# Mutating a nanobody against a Bacillaceae phosphohexomutase

The target was a phosphohexomutase from Bacillaceae, possibly a single domain of it.

Target sequence: MYKWDVKGKAVFSFNEQYLLLSVIKGDGILVHSGEQYSLKKGTHLIIPVGLGEFEVDGDCELMVVSHP

Starting nanobody, numbered sequentially: QVQLQESGGGTVQPGGSLKLSCSAAPEITVRYYDMGWFRQAPGQEREFVAGIIRNTGRTYYADSVKGRFTISRDNAMNAVYLQMNSVKAEDTAVYYCAASRNIGILNRPESMDYWGQGTQVTVSS

Structure prediction before any mutation:
Amino acid sequence: MYKWDVKGKAVFSFNEQYLLLSVIKGDGILVHSGEQYSLKKGTHLIIPVGLGEFEVDGDCELMVVSHP
Amino acid sequence: QVQLQESGGGTVQPGGSLKLSCSAAPEITVRYYDMGWFRQAPGQEREFVAGIIRNTGRTYYADSVKGRFTISRDNAMNAVYLQMNSVKAEDTAVYYCAASRNIGILNRPESMDYWGQGTQVTVSS
Repeated sequence: MYKWDVKGKAVFSFNEQYLLLSVIKGDGILVHSGEQYSLKKGTHLIIPVGLGEFEVDGDCELMVVSHP
Repeated sequence: QVQLQESGGGTVQPGGSLKLSCSAAPEITVRYYDMGWFRQAPGQEREFVAGIIRNTGRTYYADSVKGRFTISRDNAMNAVYLQMNSVKAEDTAVYYCAASRNIGILNRPESMDYWGQGTQVTVSS
């Protein structure tokens, strides 16, 4: 389990697992392959296996849980 | 033991070019690690320059170097390179190679597991 503070652009990278991502504070945009997803407090996402990496651009705190 | 070894640093004229190399020990198979270049000028924090994502090879750059620097990976040589073109005085720094295979933020130094010892690049006026 990780807590990540994002200010500006951050490139998240992960391996062979899916992630449970929760926005606990602030807001931002998640970007992958040109697709944008709004992030705000209370947003919960499942990041599927094989996505590889994504960007978050914003001012937010994220809770990240990886599942093998 | 040295896990990552940078080379290719030196003095270069403004507007010139320089290529940095990072050779990785066998236990750091560069294809399976996020690899990055960071730099640190005197009195400054270590800042992200360029990164290349494990497996896919997708690349990311700091805004200050976009269009001028190119990161590349050679899996056969187990090496990563930074081609520096159109260099500026602001590029003067010690350049570090870094590697990570954990979940993390590519463009943040605290996410990196391994660091080289650094190579000096000086852009002479």

All structures and effects described here were computed predictions, and none was confirmed by experiment.

Round 1. D34T in CDR1 and G104I in CDR3 were made together. Neither old residue had assignable contacts, because the starting nanobody could not be placed reliably on the target. The pair probably impaired binding, according to the prediction. The placement stayed uncertain, so contacts offered no explanation, and both mutations were dropped.

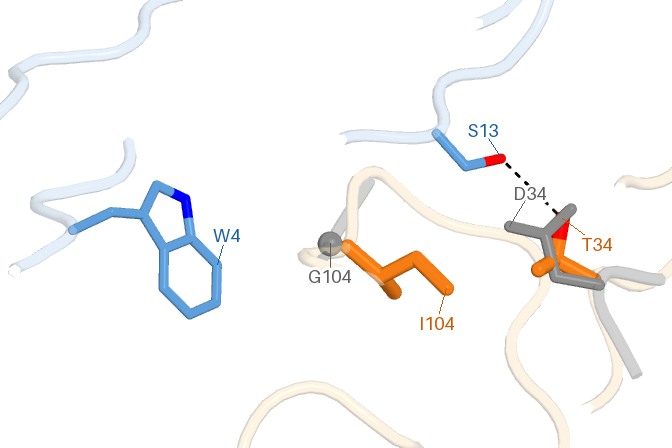
G104I and D34T are shown with target W4 and S13, with old side chains in gray, new ones in orange and target residues in blue. Only one of the repeated predictions is pictured each time, with dashes for its possible hydrogen bonds; only those that persist from model to model count as bonds in the text.

Round 2. R54V replaced a long, charged CDR2 side chain, also without assignable contacts, with a small hydrophobic one. What it did, basically, was leave predicted binding about as it was. With no dependable binding mode for either version, this said little about the position, and R54 stayed.

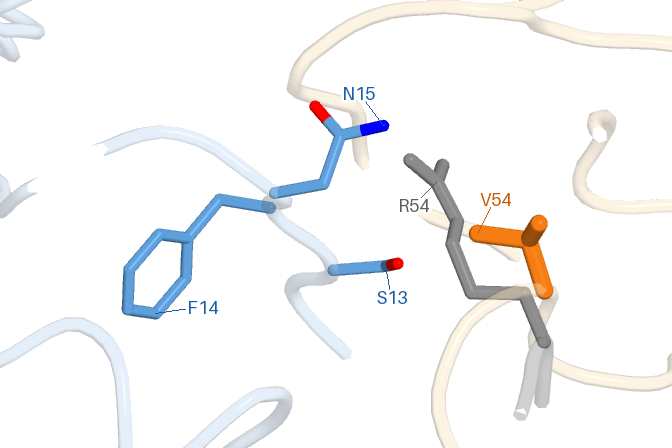
R54V is shown with target S13, F14 and N15.

Round 3. G104N gave a small polar side chain to the CDR3 glycine, whose contacts were still undefined. As I read the prediction, it was a gain for binding. The nanobody now had a defined position, with the backbone of N104 hydrogen bonded to that of target strand residue S13. Asparagine is less flexible than glycine and may have steadied the loop for this pairing. The variant became the parent sequence.

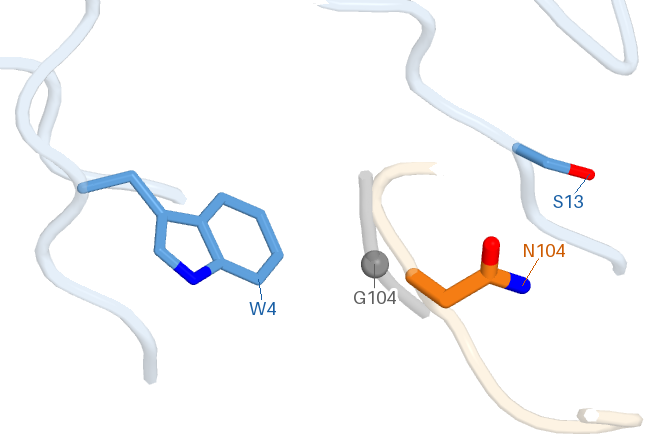
G104N is shown with target W4 and S13.

Round 4. R58H changed a CDR2 arginine that only grazed target E53. With it made, recognition of the target was predicted to improve. H58 rested against E53 and hydrogen bonded to it, and nanobody Y60 also gained a hydrogen bond to E53. Arginine might seem the natural partner for glutamate, but the compact histidine apparently fitted better. R58H was carried forward.

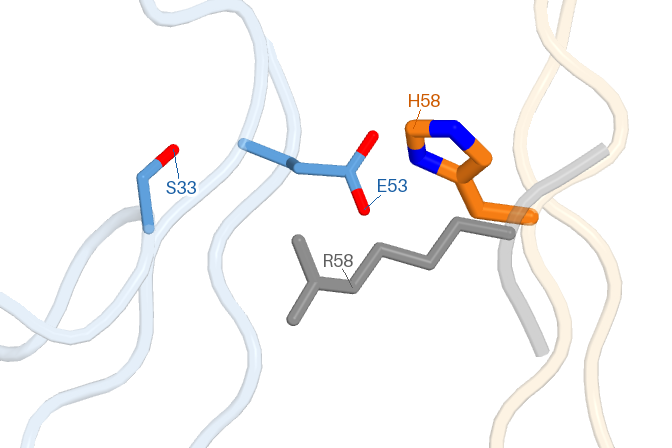
R58H is shown with target S33 and E53.

Round 5. N104Y put an aromatic ring on the residue whose backbone paired with target S13. In the model, it probably impaired binding severely. The nanobody lost its defined position, perhaps because the ring could not be accommodated while the backbones stayed close. N104 was retained.

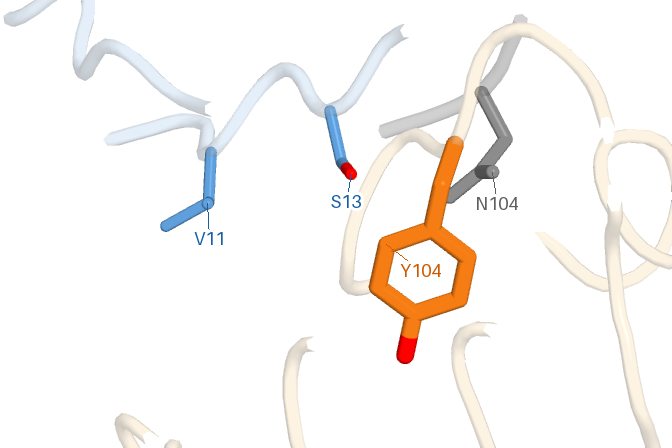
N104Y is shown with target V11 and S13.

Round 6. L106T altered a CDR3 leucine that lay against target V11 and shared a backbone hydrogen bond with it. What it did was sharply reduce predicted binding. No reliable placement remained. Threonine is shorter and more polar, and likely could not reproduce leucine's hydrophobic fit against valine, so L106 stayed.

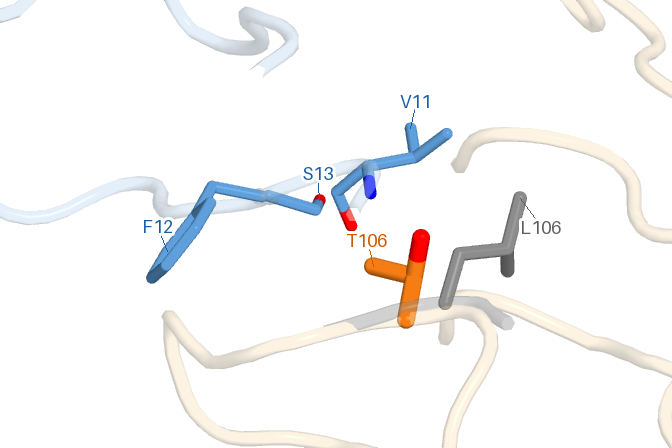
L106T, laid onto the parent's pose, is shown with target V11, F12 and S13.

Round 7. I105V trimmed a methyl group from a CDR3 residue nestled against target W4, A10 and F12. I read the computed result as a loss for binding. V105 touched the same residues but presumably filled this hydrophobic patch less completely. The parent sequence kept I105.

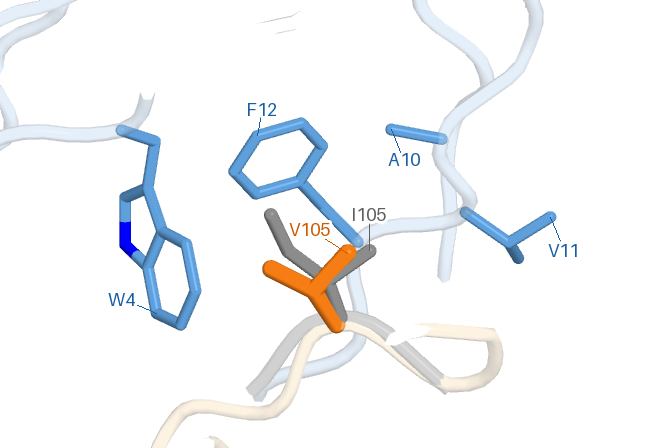
I105V is shown with target W4, A10, V11 and F12.

Round 8. I53N and I103W were combined. In CDR2, I53 had leaned on target E53, while I103 in CDR3 had contacted target Y2, F14 and L19. With both made, recognition was expected to deteriorate greatly. The binding mode became uncertain, and both were discarded. Lost nonpolar surface at 53 or excess bulk at 103 could have been responsible, but the round could not separate them.

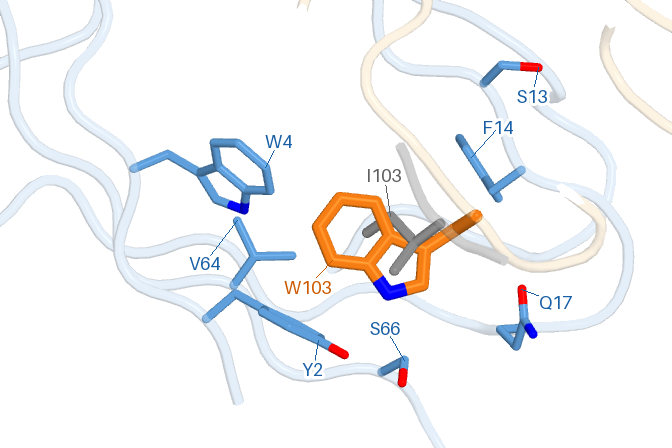
I103W is shown with target Y2, W4, S13, F14, Q17, V64 and S66.

Round 9. R54E reversed the charge of a residue that now lay against target loop residue N15 and hydrogen bonded to it. It probably weakened binding, going by the model. E54 only brushed N15, likely because glutamate lacks arginine's reach and hydrogen bond donors. Nanobody T56, N107 and R108 gained contacts with target E53, A10 and the K9 backbone, respectively, but these did not compensate. R54 was kept.

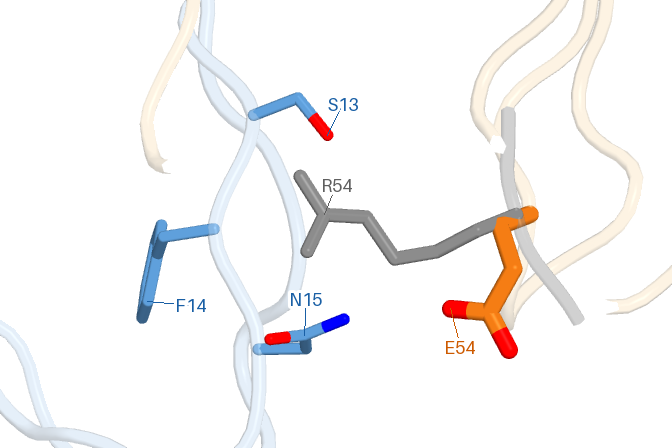
R54E is shown with target S13, F14 and N15.

Round 10. R101N and P109A were made together in CDR3. R101 had only skimmed target N15, and P109 had no consistent target contact. What the pair did was boost predicted binding. The new residues were just as peripheral, although nanobody R54 gained contact with target F14. An indirect effect on loop shape was plausible, but neither mutation could be credited alone. Both entered the parent sequence.

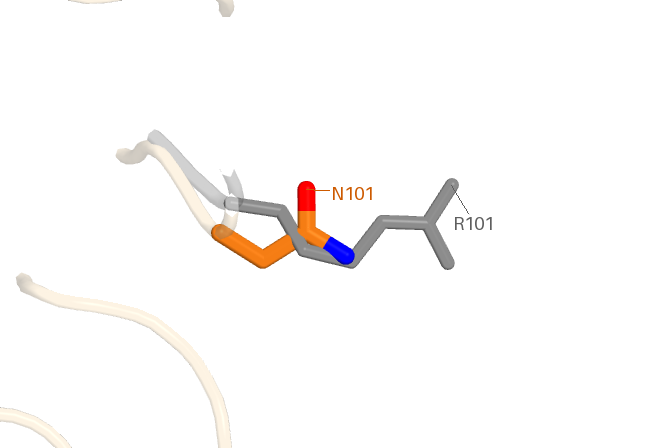
R101N is shown, with no target residue near enough to be drawn.

Round 11. L106Y enlarged the leucine that met target V11 through both backbone and side chain. As I saw the prediction, it was a heavy loss for binding. The nanobody could no longer be placed with confidence. Taken with L106T, this suggested that the site needed a nonpolar side chain of about leucine's size and shape. L106 remained.

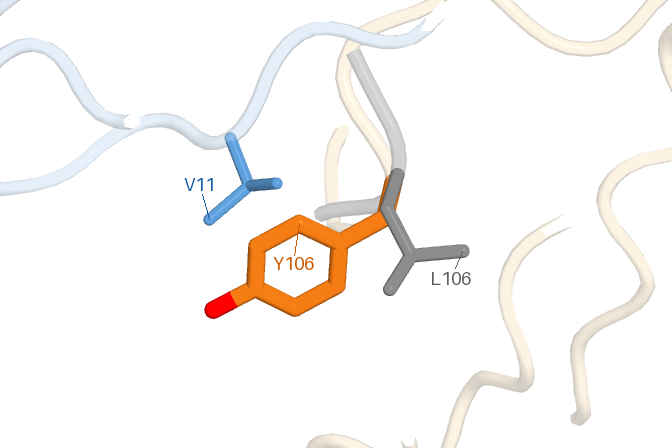
L106Y is shown with target V11.

Round 12. D34H was paired with R54D. D34 had hydrogen bonded to target S13, while R54 had hydrogen bonded to S13 and N15 and rested on F14 and N15. With these mutations, modelled recognition deteriorated sharply. No dependable binding mode survived, and neither was kept. Disrupting both partners of S13 may have undone a polar anchor, though each mutation's share was unknown.

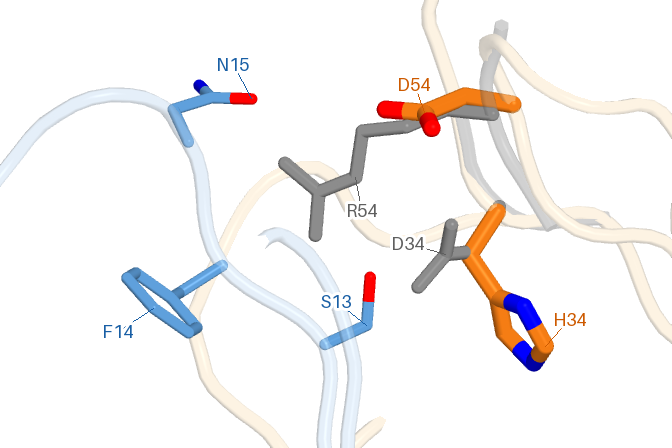
R54D and D34H, laid onto the parent's pose, are shown with target S13, F14 and N15.

Round 13. I105F introduced a ring where isoleucine met target W4, A10 and F12. The prediction was that it probably impaired binding greatly. The placement became unreliable. Despite its aromatic neighbors, phenylalanine was likely too large for a space that valine had underfilled, and I105 stayed.

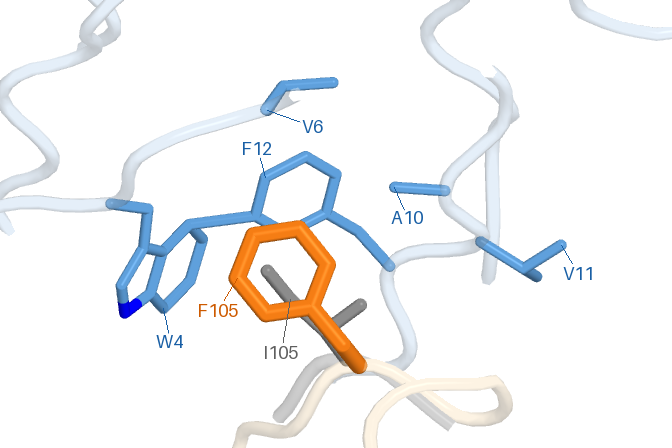
I105F is shown with target W4, V6, A10, V11 and F12.

Round 14. I53F enlarged the CDR2 residue lying against target E53. Its computed effect, basically, was to reduce binding. F53 reached target V11 and S13 as well as E53, and nanobody I103 gained contact with target S66. However, nanobody R54 lost its hydrogen bond to S13 and its contact with F14, and Y60 lost its hydrogen bond to E53. The ring seemed to gain contacts at its neighbors' expense, and it was dropped.

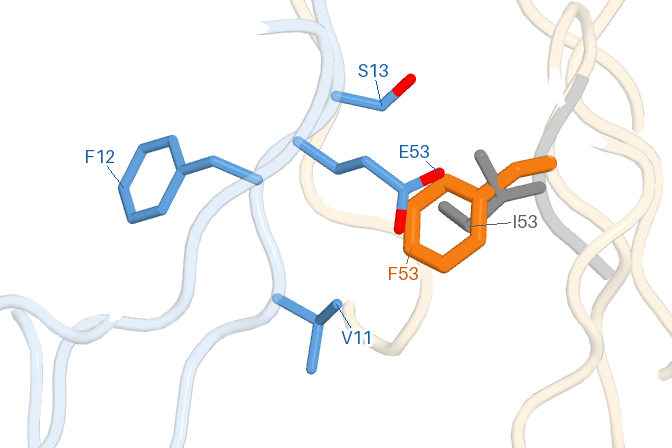
I53F is shown with target V11, F12, S13 and E53.

Round 15. R108Y replaced a CDR3 arginine that had no lasting contact with the target. To my eye, the prediction showed a gain for binding. Y108 settled against target V6 and A10 and hydrogen bonded to the K7 backbone, although nanobody I103 lost contact with target F14. Tyrosine likely suited this spot by offering both a nonpolar ring and a hydrogen bonding group. It joined the parent sequence.

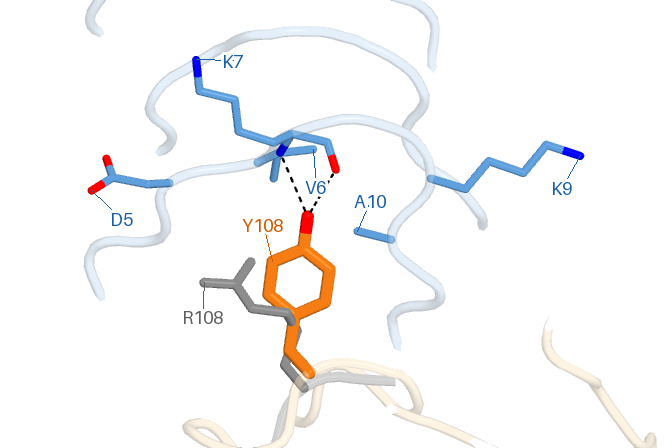
R108Y is shown with target D5, V6, K7, K9 and A10.

Round 16. D34N removed the charge from the aspartate that hydrogen bonded to target S13. With this substitution, recognition was expected to deteriorate. N34 kept the bond, but nanobody R54 lost both its hydrogen bond to S13 and its packing there. The aspartate's negative charge may have helped position that arginine, and D34 was retained.

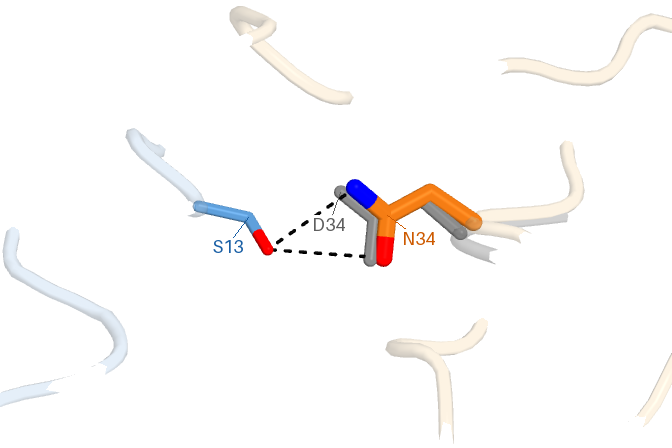
D34N is shown with target S13.

Round 17. N102W changed a CDR3 residue that made only glancing contact with target Y2 and S13. It probably impaired binding, as modelled. W102 lay against Y2, and nanobody E110 gained contact with target W4, so the contacts did not explain the decline. N102 stayed.

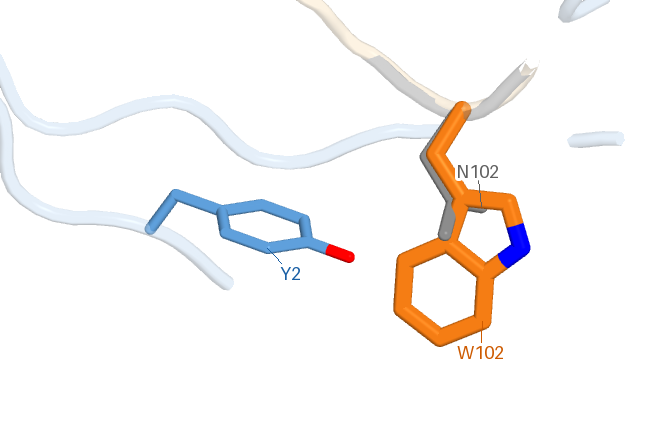
N102W is shown with target Y2.

Round 18. D34N was combined with I105L, altering the hydrogen bond partner of target S13 and the residue seated against target W4, A10 and F12. What they did together was greatly reduce predicted binding. Both new residues kept those contacts, but nanobody R54 no longer rested on S13. D34N alone had cost less in the same parent sequence, which suggested that leucine's different branching added a penalty. Neither was kept.

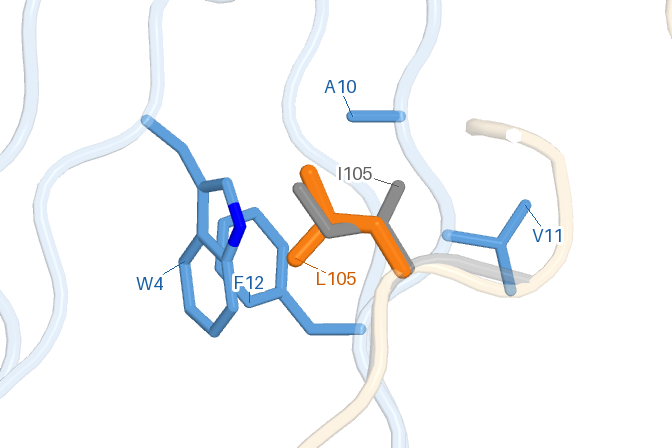
I105L is shown with target W4, A10, V11 and F12.

The best design was the parent sequence from round 15, carrying R58H, R101N, G104N, R108Y and P109A. It was predicted to bind far better than the starting nanobody, with moderate confidence in the modelled interface.

Final sequence: QVQLQESGGGTVQPGGSLKLSCSAAPEITVRYYDMGWFRQAPGQEREFVAGIIRNTGHTYYADSVKGRFTISRDNAMNAVYLQMNSVKAEDTAVYYCAASNNINILNYAESMDYWGQGTQVTVSS

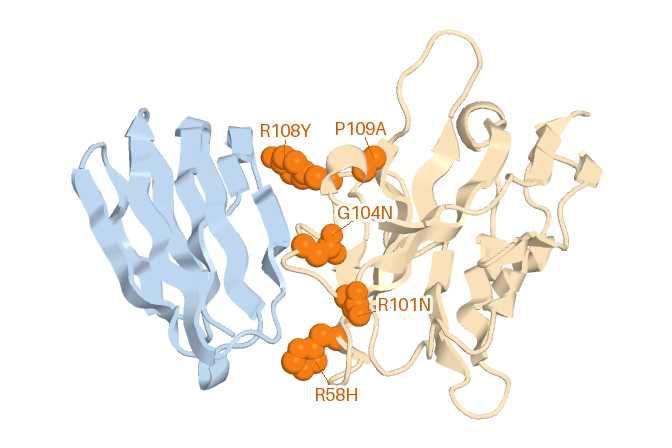
The final complex is shown with the target in pale blue, the nanobody in pale orange and the side chains that differ from the start as orange spheres.

The predictions favored a CDR3 that ran along the target strand from K9 to S13, held by backbone hydrogen bonds from N104 and L106 and further bonds from N107. Small, polar asparagine suited position 104. Closely fitted aliphatic side chains were preferred beside it, with isoleucine at 105 against target W4, A10 and F12, and leucine at 106 against target V11. Nanobody I103 covered target Y2, E16, L19 and S66, while tyrosine at 108 extended the interface to target V6 and K7.

Outside CDR3, the predictions favored an acidic D34 and a long, basic R54 at target S13, with R54 also reaching target F14 and N15. Target E53 was best met by hydrogen bonding groups from T56, H58 and Y60, with I53 alongside. They disfavored aromatic rings at 53, 102 and 104 to 106, shorter side chains at 105 and 106, an acid at 54 and loss of the charge at 34. Among the aromatic additions, tyrosine paid off at 108, where the old side chain had no steady hold on the target.